Client: The target is a three-helix bundle dimerization domain-containing protein from an unclassified Mycobacterium.

Its sequence is: MVVGVEIRSSEWTAIKQVVDRLKESFPAIAPDTVTLTVHHNHARYDGRRIRDFVPLLVERDARNELSRLQS

The starting nanobody is: QVQLVESGGGSVQAGGSLRLSCAASGYIFDNYILGWFRQAPGKEREGVAALVGNNVGIYYADSVKGRFTVSLDNAKNTVYLQMNSLKPEDTALYYCAAPKDVGEDGGDKGLKYYWGQGTQVTVSA

This is the structural model for those sequences.
């Protein structure tokens, strides 16, 4: 029985890479805050059928949010 | 009103090149994503390549990495897809697509895209 295959392992790998890149980009922000920000933005796409660009969307959204924290 | 118009499709032999264009009107590329999907008959639509306007974020499907290049001309509000080393497997209807912003209406999670009408790419052996 296969359930939840809408989010492929490659998507989760890409999200992990987003977290790693944003930790590098925002070293003054606590790493846990970067991680939570990425995952909160990722959850906004729960239920979306077309997922090919989700990691790109998530990185854009999270980067914008983190940038505002440093303003 | 956002409008996406694709052009540049056609027929080529394997190993050939084509460049697709997507002219966007009513869509601001600043910090927004524009990209390409494709769909072959009887297959699911798949994302091919996308970029974030004015940012360095770029996406390529594994099947096209190293062969396709997506680029943006901000002055023309146009996204290009340079397709090199084409294979018969690349035959598909190619669509330009842009994610809609999530509105307050119904708590939608941004499940909608703006779509062009598509441009056909046919690669013969």
């Amino acid at each position: 029985m296969v359930v939840g295959v809408e989010i492929r392992s490659s998507e989760w790998t890409a999200i992990k890479q987003v977290v790693d890149r944003l930790k590098e980009s925002f070293p003054a922000i606590a790493p846990d805050t970067v991680t939570l920000t990425v995952h909160h933005n990722h959850a906004r796409y729960d239920g979306r059928r077309i997922r090919d660009f989700v990691p790109l969307l998530v990185e854009r959204d999270a980067r914008n949010e983190l940038s505002r924290l440093q303003s | 009103q956002v409008q996406l118009v694709e052009s540049g499709g056609g027929s080529v032999q394997a190993g050939g090149s084509l460049r697709l264009s997507c002219a966007a009107s009513g869509y601001i590329f600043d910090n927004y994503i524009l990209g390409w999907f494709r769909q072959a008959p009887g297959k699911e639509r798949e994302g091919v390549a996308a970029l974030v306007g004015n940012n360095v974020g770029i996406y390529y499907a594994d099947s096209v990495k190293g062969r396709f290049t997506v680029s943006l001309d901000n002055a023309k509000n146009t996204v290009y897809l340079q397709m090199n080393s084409l294979k018969p497997e690349d035959t598909a209807l190619y669509y330009c697509a842009a994610p809609k912003d999530v509105g307050e209406d119904g708590g939608d999670k941004g499940l909608k895209y703006y779509w062009g009408q598509g441009t056909q790419v046919t690669v013969s052996a």

Consultant: Every structure and outcome here comes from a prediction, and none has been measured.

Client: Numbering each chain sequentially, what does A50->V do in the nanobody's CDR2?

Consultant: Computed binding goes down sharply. In the parent sequence, meaning the best design so far, A50 rests against target F53, and with valine the model finds no reliable arrangement of the pair. A branched side chain may be too bulky beside that ring.

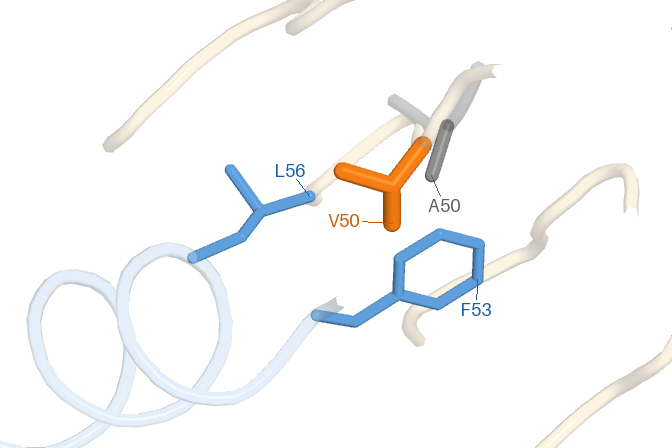
A50->V is overlaid on the parent pose, with the old side chain gray, the new one orange and target F53 and L56 blue. Throughout, dashed lines are the polar contacts of just the one model drawn; the text counts only contacts that most of the models share.

Client: What about L51->W and Y59->F in CDR2, with G110->V and Y113->R in CDR3?

Consultant: This candidate is less likely to bind, by the model. Both original tyrosines lie against target F53, and Y113 also meets target I50, while L51 and G110 only graze the target. Putting a charge on that hydrophobic patch could be costly, but the new pose is uncertain and no replacement can be singled out.

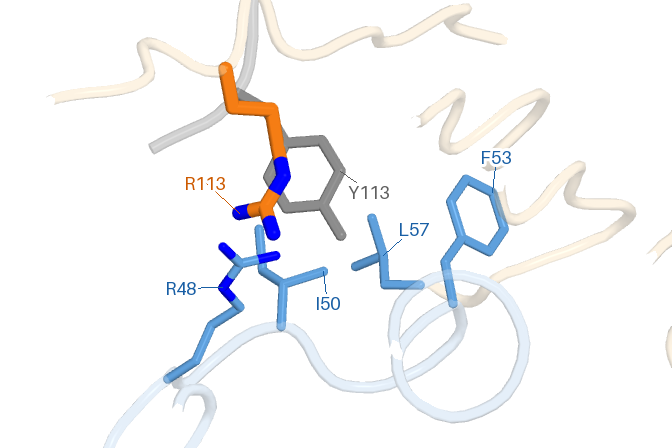
Y113->R is overlaid on the parent pose near target R48, I50, F53 and L57.

Client: How does K109->R in CDR3 fare?

Consultant: It is predicted to be neutral. The lysine brushes target D46 and R48, and arginine does likewise while also skimming target G47. Keeping a long, positive side chain at a loose contact apparently changes little, and the parent sequence retains K109.

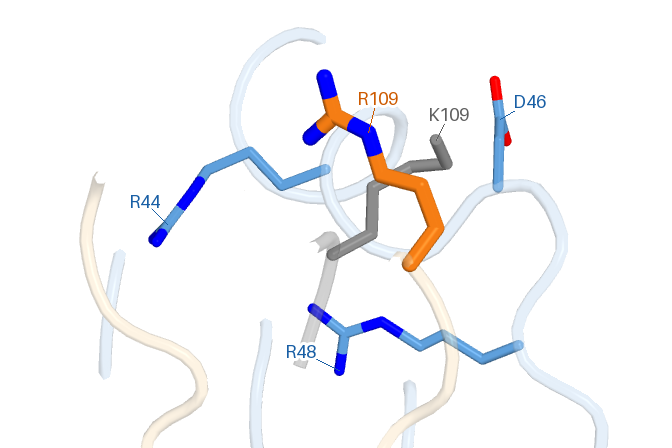
K109->R appears with target R44, D46 and R48.

Client: And Y32->H, V52->I, L111->Y and Y113->N, spread over all three CDRs?

Consultant: Together they are predicted to destabilize the complex. Beforehand, binder V52 sits against target L56 and R60, L111 against target R48, and Y113 against target I50 and F53, while Y32 hardly reaches target R60. The candidate cannot be placed with confidence, so crowding at 52 or 111 and loss of the ring at 113 are only possibilities.

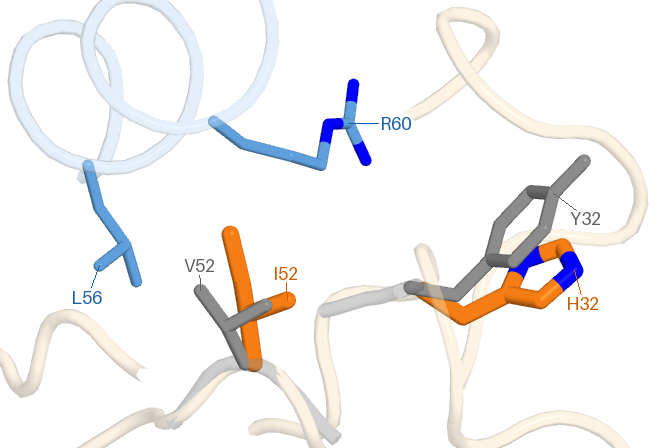
V52->I and Y32->H are shown with target L56 and R60.

Client: Suppose G35->S in CDR1 comes with L51->N, L111->R and Y113->F?

Consultant: The set is predicted to be strongly deleterious, and no dependable pose emerges. Binder G35 lies at the edge of target F53, where serine may lack room, and arginine at 111 might repel target R48. Binder L51 only skims target L56, and phenylalanine preserves the ring at 113, but neither replacement can be assumed harmless.

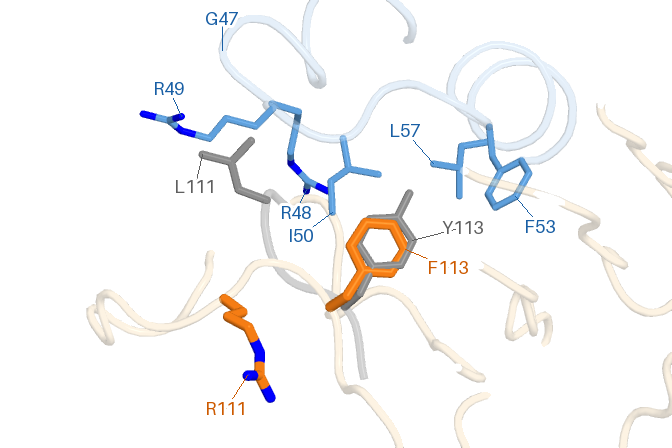
Y113->F and L111->R appear with target residues including R48, I50 and F53.

Client: What happens with G57->F alone, in CDR2?

Consultant: The nanobody becomes much less likely to bind, by the model. G57 has only a glancing contact with target L56, yet phenylalanine leaves the docking unresolved. The loop may need glycine's small size or its freedom to adopt unusual backbone angles.

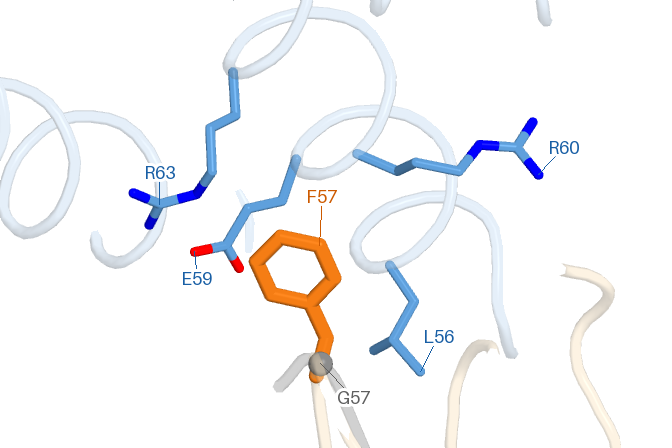
G57->F is drawn with target L56, E59, R60 and R63.

Client: And Y113->Q by itself?

Consultant: Computed binding falls steeply. The tyrosine covers target I50 and F53, whereas glutamine yields no trustworthy complex. With this position now isolated, the likely lesson is that a flexible polar amide cannot stand in for a broad ring on those nonpolar side chains.

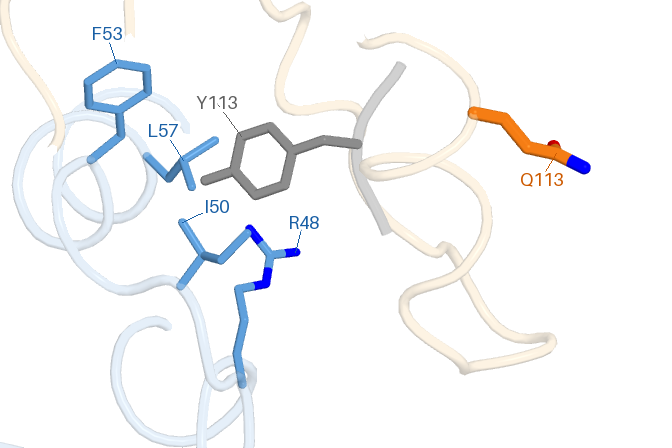
Y113->Q is overlaid on the parent pose beside target R48, I50, F53 and L57.

Client: What of N31->R and I33->V in CDR1, I58->T in CDR2 and P99->R in CDR3?

Consultant: They are predicted to destabilize the complex severely. In the parent sequence, N31 leans on target R60, I33 on target L56 and L57, and P99 on target L57, with I58 just brushing target L56. The new arginines could put positive charge beside an arginine and a leucine, though without a credible pose the blame stays unassigned.

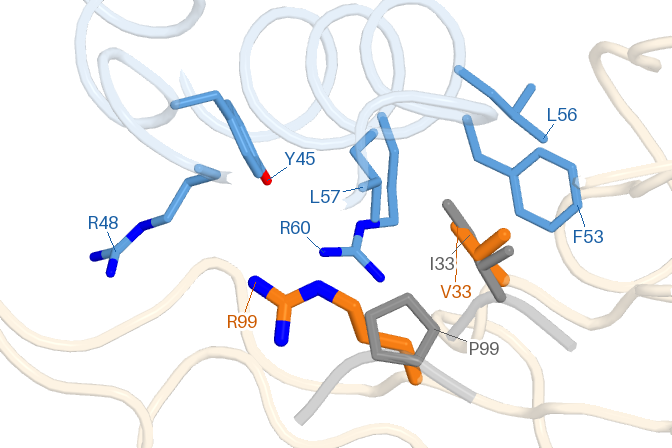
I33->V and P99->R appear with target residues including L56, L57 and R60.

Client: How about I33->R as a single replacement?

Consultant: It is predicted to be highly deleterious. Isoleucine fits against target L56 and L57, and with arginine the model cannot settle on a binding mode. Those leucines offer nothing to pair with a charge, so burying one there is probably expensive.

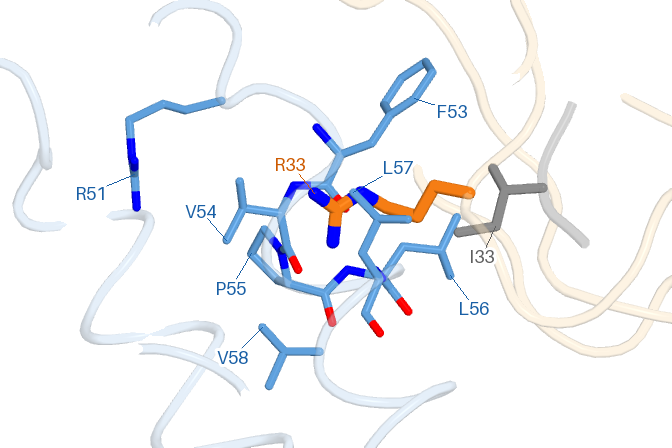
I33->R is overlaid on the parent pose among target residues including F53, L56 and L57.

Client: What does V52->T do in CDR2?

Consultant: Computed binding goes up, and T52 enters the parent sequence. Valine contacts target L56 and R60, while threonine keeps only L56. It has valine's branched shape with a hydroxyl in place of a methyl, which may suit the border between a leucine and a charged residue. The contacts alone do not establish that.

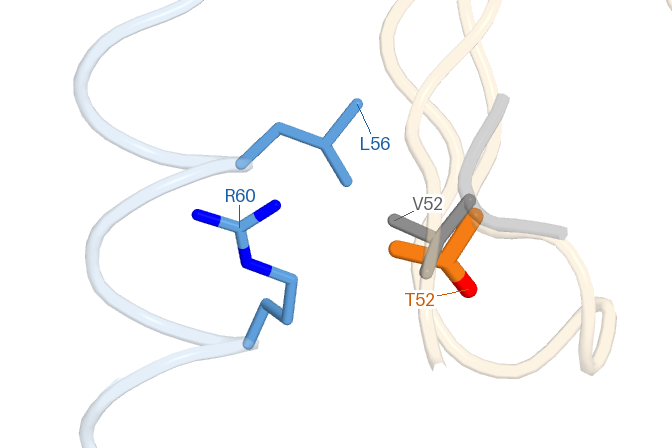
V52->T is shown beside target L56 and R60.

Client: And K100->E in CDR3?

Consultant: This replacement is predicted to stabilize the complex, and it is carried forward with T52. Neither lysine nor glutamate touches the target consistently, so contacts do not explain the gain. Reversing the charge might complement the arginine-rich site from a distance, or alter how CDR3 sits.

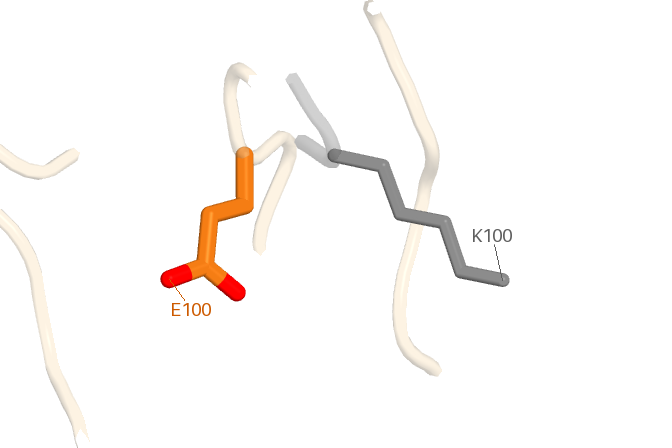
K100->E is shown with no target residue near enough to draw.

Client: What about D30->E in CDR1?

Consultant: Computed binding is essentially unchanged. Neither side chain makes a lasting contact with the target, and glutamate merely lengthens the acid while preserving its charge. The parent sequence stays as it is.

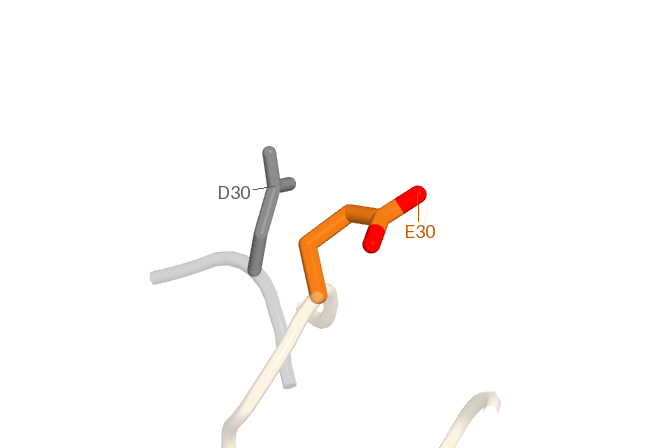
D30->E appears without any target residue in drawing range.

Client: How does Y59->H in CDR2 turn out?

Consultant: The candidate is far less likely to bind, by the model. Histidine still lies against target F53, as tyrosine does, and even adds a hydrogen bond to the backbone of target D52, so the contacts give no obvious reason. Perhaps the smaller, more polar ring covers F53 less well. An added hydrogen bond need not be a net gain.

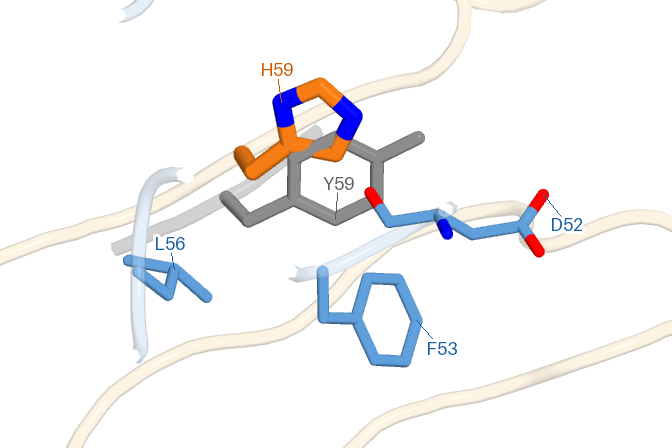
Y59->H is drawn with target D52, F53 and L56.

Client: What if the replacement is G57->W?

Consultant: A large drop in computed binding follows. Glycine's light touch on target L56 gives way to an uncertain pose, as it does with phenylalanine. Both results suggest that this part of CDR2 cannot accommodate a large ring, although smaller residues are untested.

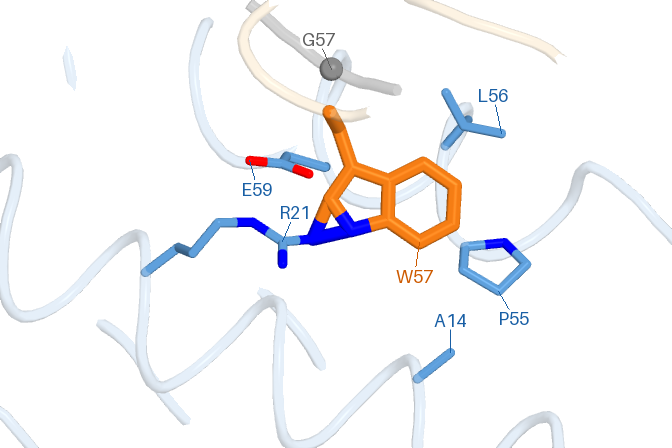
G57->W appears with target residues including P55, L56 and E59.

Client: And A50->Q?

Consultant: Glutamine is predicted to destabilize the complex greatly. Alanine's methyl group meets target F53, and the longer, polar side chain produces no convincing fit. As with valine, lack of space is a plausible cause.

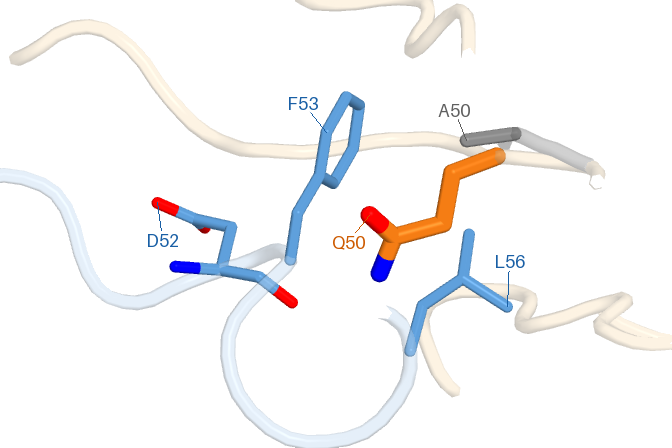
A50->Q is overlaid on the parent pose near target D52, F53 and L56.

Client: What does A50->S give?

Consultant: It too is predicted to be strongly deleterious, with no well-defined pose. Serine is close to alanine in size, so bulk alone is an unlikely explanation. Taken together, valine, glutamine and serine suggest that target F53 needs a neighbor here that is both tiny and nonpolar.

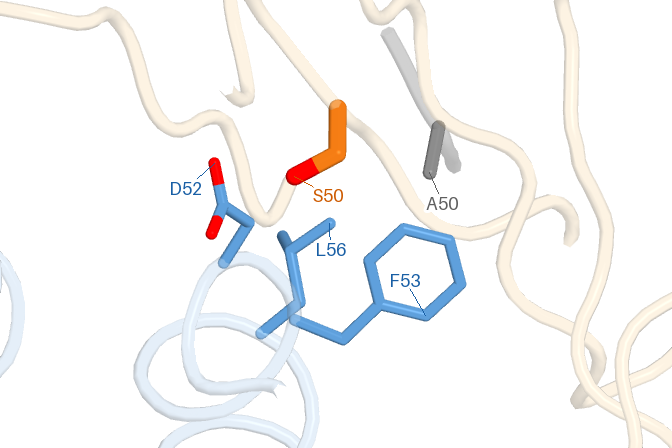
A50->S is shown with target D52, F53 and L56.

Client: How about combining N31->T, T52->A, P99->R and Y113->E?

Consultant: Computed binding goes down a long way, and the placement becomes unreliable. In the current parent sequence, N31 hydrogen bonds to target N64 and, through its backbone, to target R60. Binder T52 meets target L56, P99 meets target F53 and L57, and Y113 meets target I50. Charges at 99 and 113 seem ill suited to that nonpolar surface, but the other replacements may contribute.

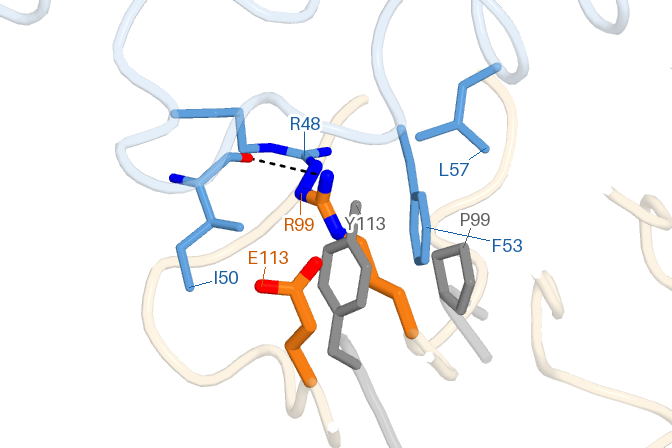
P99->R and Y113->E appear with target R48, I50, F53 and L57.

Client: And I33->E, G35->S, L111->M and Y113->R together?

Consultant: By the model, this candidate is much less likely to bind. It also docks differently. Binder residue 33 leaves target L56, L57 and R60 for L36 and H39, and S35 meets target H40. Binder M111 lies against target I7 and W12, while residue 113 trades target I50 for contacts that include a salt bridge to target D46. The new charges may disfavor the original hydrophobic site, and the alternative evidently does not compensate.

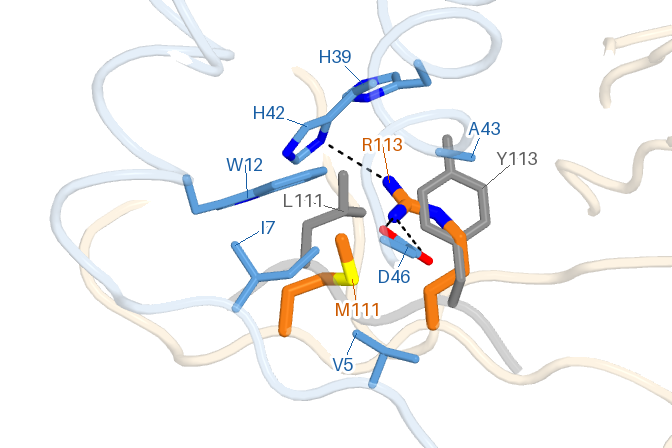
Y113->R and L111->M are shown with the old binder overlaid on the new pose, near target residues including I7, W12 and D46.

Client: What comes of D30->E and I58->T, with D108->G and G110->R in CDR3?

Consultant: The combination is predicted to be beneficial, and it joins the parent sequence. The replaced residues do little directly: E30 has no steady contact, positions 58 and 110 still graze target L56 and R48 respectively, and G108 newly brushes target R44.

The larger changes are nearby. Binder E104 gains a salt bridge to target R44, and K109 forms a backbone-to-backbone hydrogen bond with it, although that brings like charges close. Binder L111 loses its contact with target R48. CDR3 may be settling differently, but no single replacement earns the credit, and D30->E alone is predicted to be neutral.

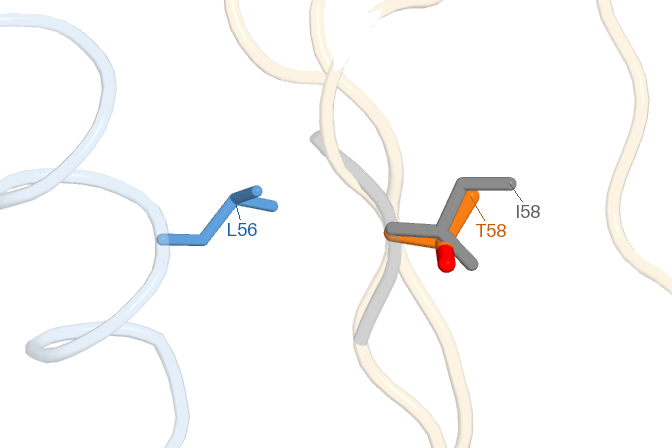
I58->T is drawn beside target L56.

Client: Which design is best overall?

Consultant: The one carrying D30->E, V52->T, I58->T, K100->E, D108->G and G110->R. Its computed binding is far above that of the starting nanobody, though confidence in the predicted interface is moderate.

Its sequence is: QVQLVESGGGSVQAGGSLRLSCAASGYIFENYILGWFRQAPGKEREGVAALTGNNVGTYYADSVKGRFTVSLDNAKNTVYLQMNSLKPEDTALYYCAAPEDVGEDGGGKRLKYYWGQGTQVTVSA

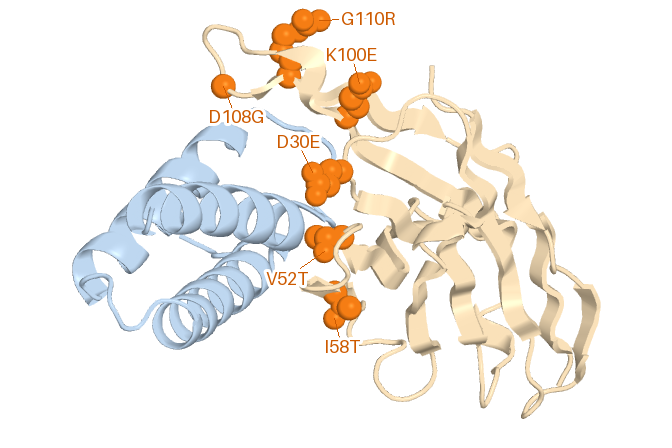
The whole final complex has the target in pale blue, the binder in pale orange and the side chains that differ from the start as orange spheres.

Client: So what does this target want from a binder?

Consultant: The predictions favor a close, nonpolar cover over target I50, F53, L56 and L57. On the binder, that means a tiny alanine at 50, an aliphatic side chain such as isoleucine at 33, and tyrosines at 59 and 113. Binder P99 and the framework rings F37 and W115 complete the cover, and the backbone of G47 hydrogen bonds to target D52, though none of these is tested individually.

Around that patch, the predictions favor more polar chemistry: threonine at binder position 52, glutamate at 100, and a CDR3 that reaches the target's charged residues. In the final model, binder E104 pairs with target R44, K109 pairs with target D61, and N31 holds target R60.

They argue against charged or polar replacements facing the hydrophobic center, extra bulk or a hydroxyl at binder position 50, large rings in place of G57, and histidine at 59. The predicted gains all come from leaving the center intact and adjusting its surroundings.